Student: The target is translation initiation factor IF-3 from the Terrabacteria group.

Target sequence: MSSFIFPKFLEVIGINKQKKDEAIVNEAIRAKEMLVITDTGEKLGVISRAKALNEAYDRGMDLVLVSPDANPPVAKMMDYSRFRFEQQKKLKEMKKNQKVTVVQEIQLSPTIEKHDFETKANKAKTILAKGNKVKITLRFYGRMIVHQELGKEVIDRFIESLQEVANIEAQPKMDGRIMFAVVAPKSEKDKEKEKKNIQ

Starting minibinder: PGWEFIVPEYDENGDLQLTLIIDVEDGKMKIKASEDDVEIRIKKKDGILYARVRYKDFRAKIKVRVDGNSATLTIRLLN

Co-folded model of the target and the binder:
């Protein structure tokens, strides 16, 4: 009853590298004086906060505190929005060169009842909507191993319930006493191809 | 190359109960948890990294396979 209202969602995020802390920029700088370096590397010397901010403003640039723990602190003039954009772009390119795949496993029973089936199907749709793969497993206990067709029927029906949001990556197959399949999220290209085929 | 996976776990009220940070680098797995009472068992078998995590009613099996520049994390919630 109350578990339907508060479903447990496991959202897994995979990333390639350490993130960087956000810099202290412009008016957020509280140091009373700092060593200021221009965008071209010229040192303006140790100047007051007010002067440093005005110098950056006059040049149409941001003042960024790059060494807050130094004595005196060190600030550099730059276009911070462009710097952030280029850092984000670089991180995207690094992510393209290293692949990260997250697979969440959902277990079924050959004798799964309707409510449990629907609950797990909805969970699978949520996982797929977040871009993760679903590994569907079904284990045969005892004599159920001689009735593999019943398990196949359950897995096929489960996969069919996901067909609008998923592609089959691995068809149902046996590994020992476990039948498993893998489904992956559909891309926007896959969804558009299906719309054309209907027409 | 290195990978980091962030695994939030929510209680039955939808409140964040636990966050796991899973670091994979140089064929090794390290797991940090946001809580102190988390049981974590890590092992490596046939080049695959495995972990079991237990915290209150939360139980999970984690598997990480690294193949070249690709990492695949598989996670199963245990009842």
């Amino acid at each position: 009853m109350s578990s339907f209202i508060f479903p447990k969602f496991l959202e897994v995020i995979g990333i390639n590298k350490q993130k960087k802390d956000e810099a202290i920029v412009n008016e957020a700088i509280r140091a009373k004086e700092m060593l200021v370096i221009t965008d071209t590397g010229e040192k303006l010397g140790v100047i007051s906060r007010a002067k440093a901010l005005n110098e950056a403003y006059d040049r149409g640039m941001d003042l960024v505190l790059v060494s807050p723990d130094a004595n005196p602190p060190v600030a550099k003039m730059m276009d911070y929005s462009r710097f952030r954009f280029e850092q984000q772009k670089k991180l995207k390119e690094m992510k393209k060169n290293q692949k990260v795949t997250v697979v969440q496993e959902i277990q079924l029973s050959p004798t799964i009842e309707k409510h449990d089936f629907e609950t797990k199907a909805n969970k699978a749709k949520t996982i797929l909507a977040k871009g993760n793969k679903v590994k569907i497993t079904l284990r045969f206990y005892g004599r159920m191993i001689v009735h593999q067709e019943l398990g196949k029927e359950v897995i096929d029906r489960f996969i069919e319930s996901l067909q609008e949001v998923a592609n089959i990556e691995a068809q149902p197959k046996m590994d020992g006493r476990i039948m498993f399949a893998v489904v992956a999220p559909k891309s926007e290209k896959d969804k558009e191809k299906e719309k054309k085929n209907i027409q | 190359p290195g990978w980091e996976f962030i695994v939030p776990e929510y209680d039955e009220n939808g409140d964040l109960q636990l966050t796991l940070i899973i670091d994979v680098e140089d064929g090794k797995m390290k797991i940090k948890a946001s809580e102190d009472d988390v049981e974590i068992r890590i092992k490596k078998k046939d080049g695959i990294l495995y972990a079991r995590v237990r915290y209150k009613d939360f139980r999970a099996k984690i598997k990480v396979r690294v193949d070249g520049n690709s990492a695949t994390l598989t996670i199963r919630l245990l009842n």

Tutor: Every structure and outcome here comes from computed predictions of the interface, not from measurement.

Student: What does T74Y do in the first round?

Tutor: It ranks worse than the start, which remains our reference. Binder Thr74, on strand 7, rests against target Val103. With tyrosine, the binder cannot be placed with confidence, so perhaps the large ring fits poorly there.

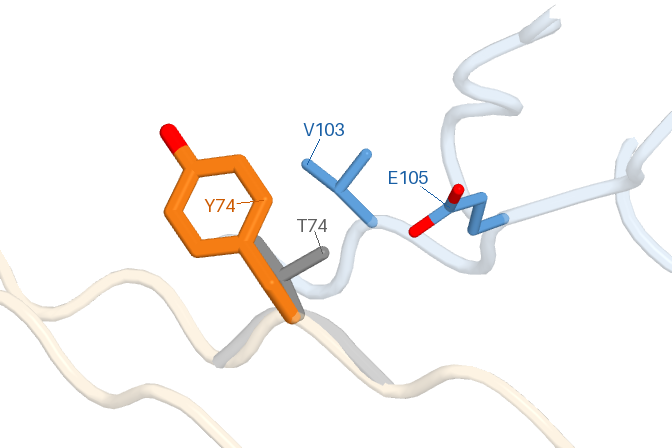
T74Y is shown with the old side chain gray, the new one orange, and target Val103 and Glu105 blue. In every panel, a dashed line is a polar contact in that particular model; a bond that most other predictions lack is treated as absent in the text.

Student: How about E4K, Y10N and I75V together?

Tutor: They come out behind in the prediction. In the reference, binder Glu4 pairs its backbone with target Ile15, and binder Tyr10 grazes target Lys8 and Phe9. Binder Ile75 lies against target Leu10 and Gln104 while its backbone bonds to target Val103 and Glu105. Valine might fill that space less well, but the variant has no reliable placement, and no single edit can be blamed.

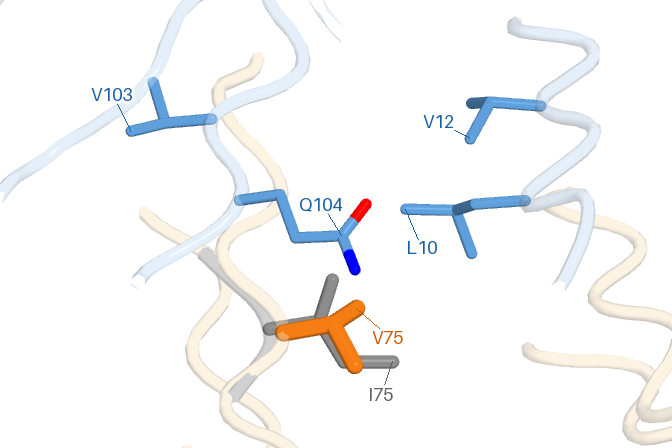
I75V appears among target Leu10, Val12, Val103 and Gln104.

Student: And E4F alone?

Tutor: It is inferior by the score, and its position on the target is uncertain. Phenylalanine could in principle make the same backbone hydrogen bond from binder strand 1 to target Ile15, so that contact doesn't explain the result.

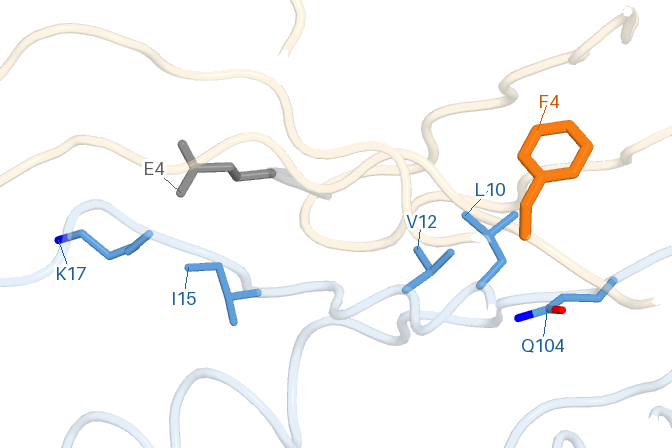
E4F is overlaid on the reference pose, with target Leu10, Val12, Ile15 and Lys17.

Student: What happens with I62L, N69D and S70D?

Tutor: The set is predicted to diminish binding. Binder Ile62, on strand 6, has no consistent target contact. The binder's loop residue Asn69 shares a backbone hydrogen bond with target Lys99, which binder Ser70 only brushes. Aspartates might seem to suit a nearby lysine, but the variant's arrangement is too uncertain to show what they do.

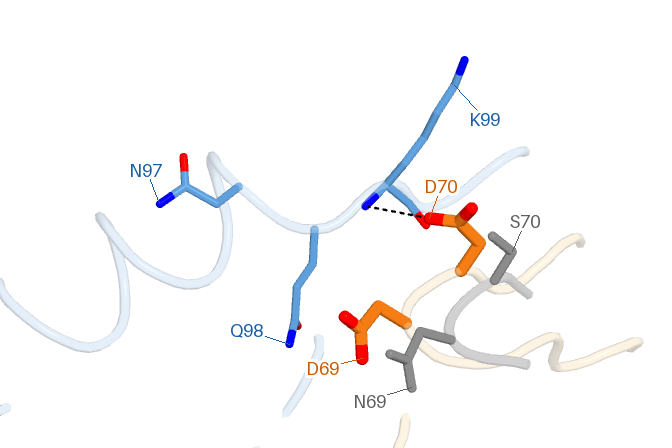
N69D and S70D are drawn with target Asn97, Gln98 and Lys99.

Student: Where do G2D, E4L and N13D land?

Tutor: Behind the reference, with no dependable pose. The binder's loop residues Gly2 and Asn13 originally make only glancing contacts, the former around target Ile15, Asn16 and Gln98, the latter with target Phe6. Binder Glu4 is replaced again, though its share of this loss is unknown.

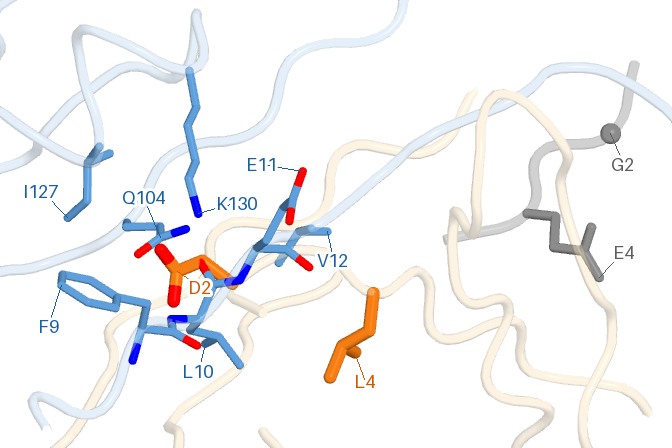
E4L and G2D are overlaid on the reference pose, with target residues including Phe9, Leu10, Glu11 and Val12.

Student: What about F5S?

Tutor: It ranks worse. Binder Phe5 reaches from strand 1 to target Val12, Gly14, Val100 and Val102, a nonpolar patch spanning separate target strands. Small, polar serine probably cannot cover that patch, and the model no longer finds a convincing placement.

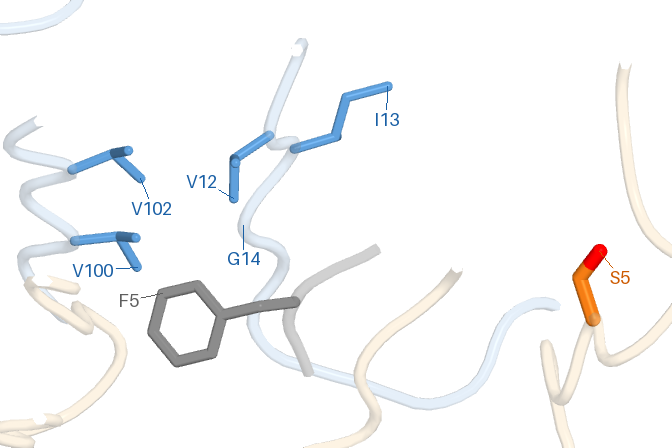
F5S is overlaid on the reference pose, with target Val12, Gly14, Val100 and Val102.

Student: How do G2A, P8K and T74I fare?

Tutor: They come out ahead, and all three enter the reference. Binder Ala2 now touches target Lys17 and bonds to its backbone. Where binder Pro8 merely leans on target Glu11, Lys8 makes a backbone hydrogen bond with it. Binder Ile74 keeps threonine's contact with target Val103.

Nearby, binder Glu9 meets target Leu10, and binder Tyr10 settles against target Phe9 with their backbones paired. Binder Phe5 loses target Val12, while binder Lys63 no longer sits near the like charge of target Lys135. Proline lacks a backbone NH, so replacing it plausibly lets the strand pairing extend, although this round doesn't isolate that edit.

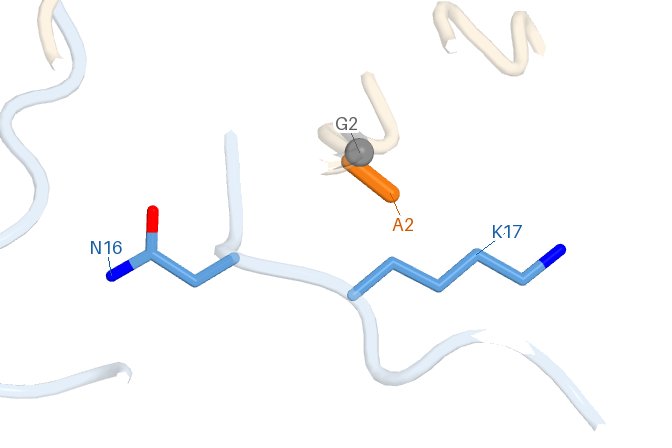
G2A is shown beside target Asn16 and Lys17.

Student: What comes of D23N, S70D and L77E?

Tutor: They are predicted to boost binding, and the variant becomes the reference. On binder strand 2, Asn23 hydrogen-bonds to target Lys17 in place of aspartate's salt bridge. Binder Asp70 presses against target Lys99 and bonds to its backbone. Binder Glu77 keeps leucine's contact with target Leu10 and adds a salt bridge to Lys123 on a target helix.

Meanwhile, binder Glu4 stops resting on target Ile15, and binder Asn69 loses its backbone bond to target Lys99. The new charge pair may help, but the gain belongs to the set.

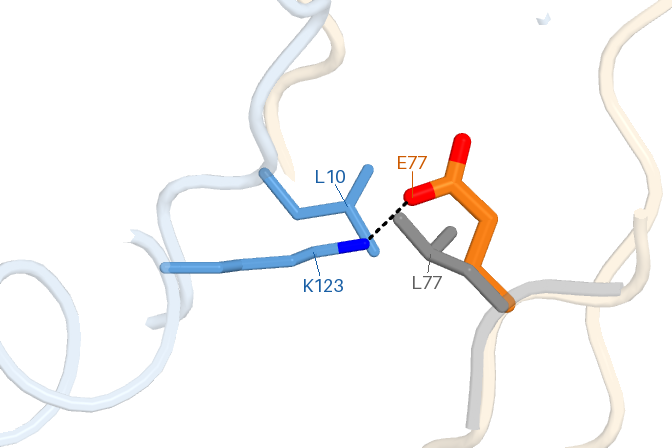
L77E appears with target Leu10 and Lys123.

Student: What if I74T restores the threonine?

Tutor: The ranking is about level, so the reference keeps Ile74. Either side chain lies against target Val103. Both branch at the beta carbon, a shape that suits strands, which may explain why they are interchangeable while tyrosine fares worse. It also suggests that T74I contributes little to the earlier gain.

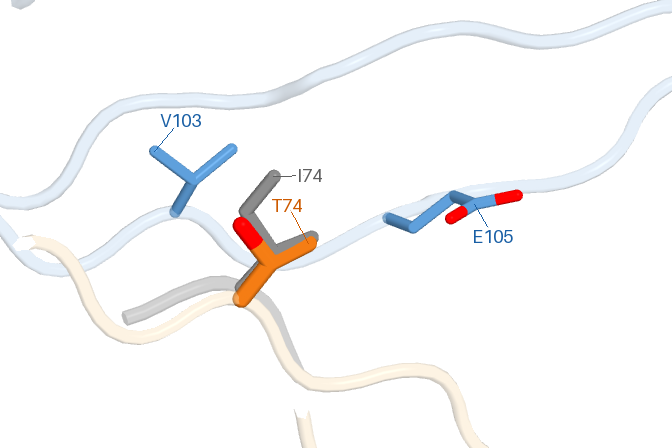
I74T is drawn with target Val103 and Glu105.

Student: And restoring the serine with D70S?

Tutor: That is superior by the score and gives the new reference. Binder Ser70 only skims target Lys99, giving up aspartate's hydrogen bond. However, binder Trp3 now bonds to that lysine's backbone and touches target Gln98, which also bonds to the backbone of binder Ala2. Aspartate may compete with the tryptophan for this spot. The earlier gain therefore probably owes more to D23N, L77E or both, and those stay.

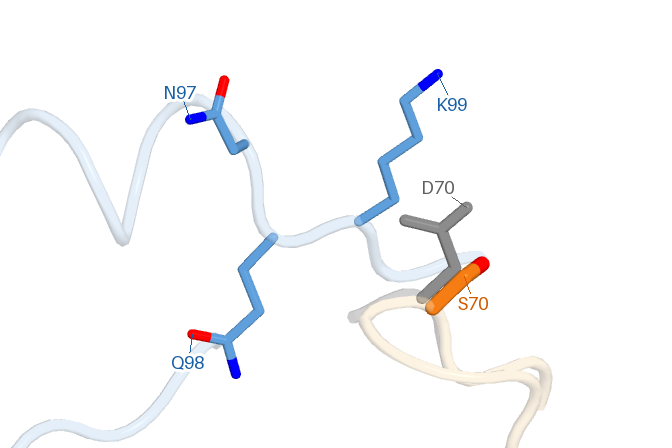
D70S is shown with target Asn97, Gln98 and Lys99.

Student: How does the round with A2D, V7N and I74N go?

Tutor: It comes out far behind. In the reference, binder Ala2 engages target Lys17 and Gln98, while binder Val7 and Ile74 sit against target Val12 and Val103, respectively. The variant has no trustworthy pose. Asparagine is polar and less suited to strands, so it is probably a poor partner for those valines, but the effects can't be separated.

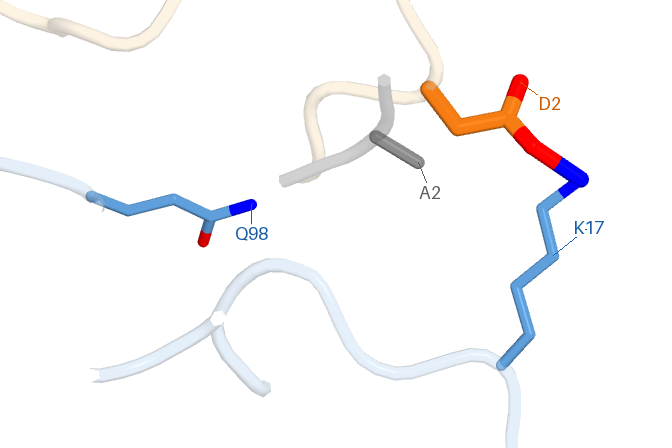
A2D appears with target Lys17 and Gln98.

Student: What do A2S, F5E and A71I do?

Tutor: They rank far worse, and the binder adopts a different pose. Binder Ser2 loses alanine's hold on target Lys17 and Gln98, and binder Glu5 loses the ring's contacts with target Gly14, Val100 and Val102. Binder Ile71 retains alanine's backbone bonds to target Lys99 and Thr101 and adds contact with target Ile15 and Val100. A charge facing the nonpolar patch is a plausible cause, in line with F5S, though the other edits may contribute.

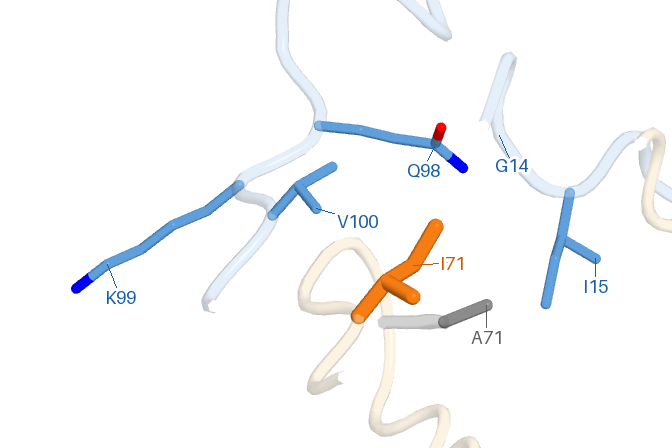
A71I is shown with target Ile15, Lys99 and Val100, with the old binder overlaid on the new pose.

Student: What about Y10L by itself?

Tutor: It is predicted to diminish binding sharply. Binder Tyr10 lies against target Phe9, pairs with its backbone and hydrogen-bonds to target Glu11. Leucine keeps no lasting contact, and the pose shifts. At the other end of the strand, binder Ala2 loses its backbone bond to target Lys17, and binder Trp3 lets go of target Asn16. The aromatic residue seems to help hold the whole strand in place.

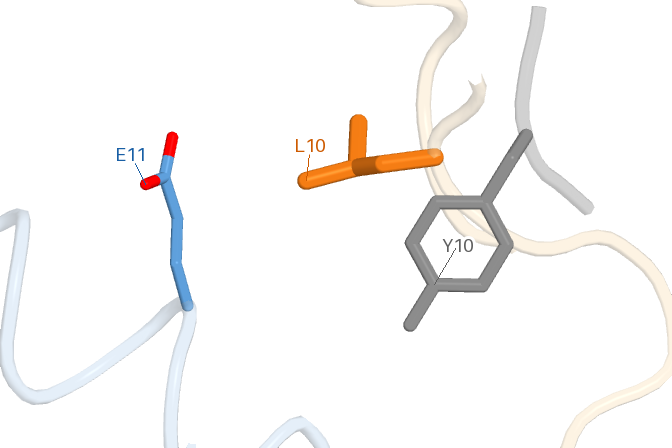
Y10L is shown with target Glu11, with the old binder overlaid on the new pose.

Student: How do N13L, G14Y and R76L compare?

Tutor: They are inferior by the score. Binder loop positions 13 and 14 have no stable target contact before or after. Binder Arg76 forms a salt bridge with target Glu105 and a hydrogen bond with target Gln107; leucine touches both but can make neither bond. Binder Glu12 gains contact with target Pro7, while binder Ala2 and Trp3 lose their links to the target's Gln98 and Lys99 stretch. Losing arginine's polar interactions is a likely factor, though it isn't tested alone.

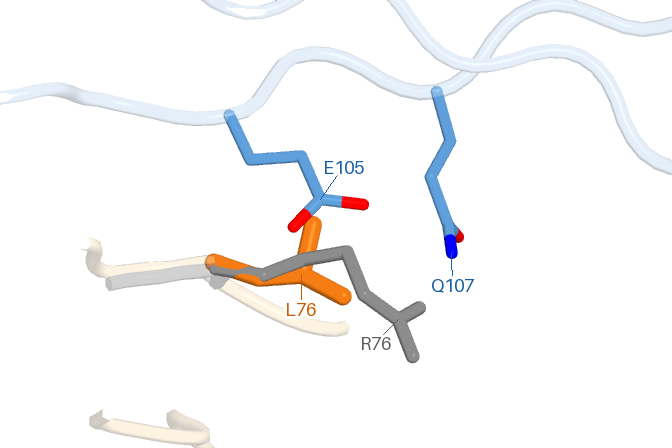
R76L is drawn with target Glu105 and Gln107.

Student: And P1L, F5L and Y10W?

Tutor: That variant falls far behind in the prediction. Binder Leu1, like the proline, only grazes the target. Binder Trp10 preserves tyrosine's interactions with target Phe9 and Glu11, but binder Leu5 scarcely reaches target Gly14 and Val100 and loses target Val102. Although binder Leu73 gains target Val12, binder Ala2 loses its bond to target Gln98, and binder Trp3 loses contacts with target Asn16 and Lys99. This points toward F5L without proving it: being nonpolar may not be enough there.

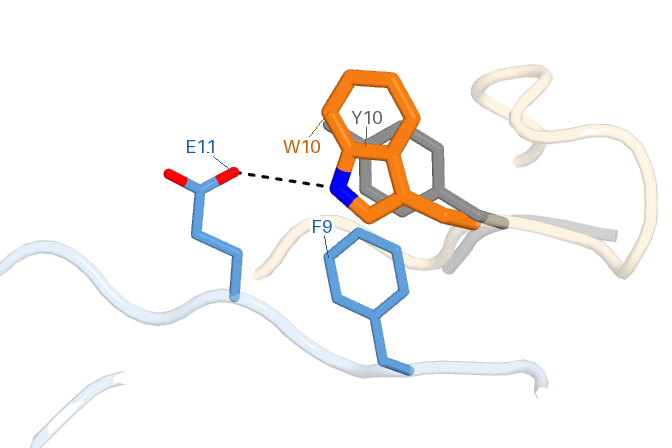
Y10W appears with target Phe9 and Glu11.

Student: What is the result of E4F, V7H and N69S?

Tutor: They rank far worse, leaving the binder's placement unresolved. In the reference, binder Glu4 makes a salt bridge with target Lys17 as well as its backbone bond to target Ile15, and phenylalanine cannot supply that charge. Histidine is larger and more polar than binder Val7, so it may suit target Val12 poorly. Serine could in principle keep binder Asn69's backbone bond to target Lys99. Only E4F is also seen to lose alone, in the starting design.

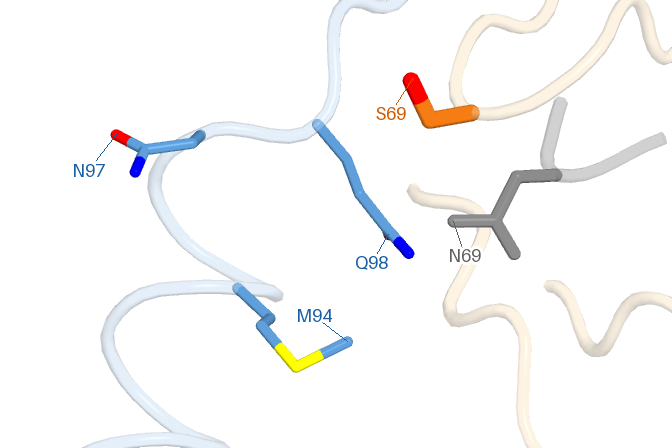
N69S is shown with target Met94, Asn97 and Gln98.

Student: Which design is best overall?

Tutor: The reference after D70S, which ranks far better than the start and has a confidently predicted interface. It carries G2A, P8K, D23N, T74I and L77E.

Its sequence is: PAWEFIVKEYDENGDLQLTLIINVEDGKMKIKASEDDVEIRIKKKDGILYARVRYKDFRAKIKVRVDGNSATLIIRELN

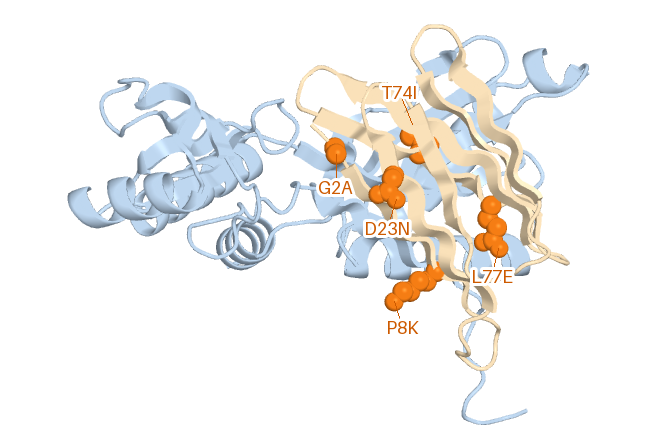
The final complex has the target pale blue and the binder pale orange, with side chains that differ from the start as orange spheres.

Student: So what does this target want from a binder?

Tutor: The predictions favor backbone pairing along binder strands 1 and 7. Binder residues 2 to 10 follow the target from Lys17 back to Phe9, while binder Asn69, Ala71, Leu73 and Ile75 pair along target Lys99 to Glu105. Alanine at binder position 2 and lysine in place of proline at 8 are favored together.

Among side chains, the clearest preferences are binder Phe5 over target Gly14, Val100 and Val102, and an aromatic residue such as binder Tyr10 against target Phe9. The predictions also favor binder Glu4 near target Lys17, a small serine at binder position 70, which seems to leave room for Trp3, and isoleucine or threonine at 74 against target Val103.

Grouped edits give weaker support to nonpolar Val7 and Ile75 on the binder, and to its Arg76 opposite target Glu105. Binder Asn23 and Glu77 are carried along, but neither is among the final model's steady contacts.

The changes to avoid, by these predictions, are removing the rings at binder positions 5 and 10, replacing Glu4, and putting aspartate at 70 or tyrosine at 74.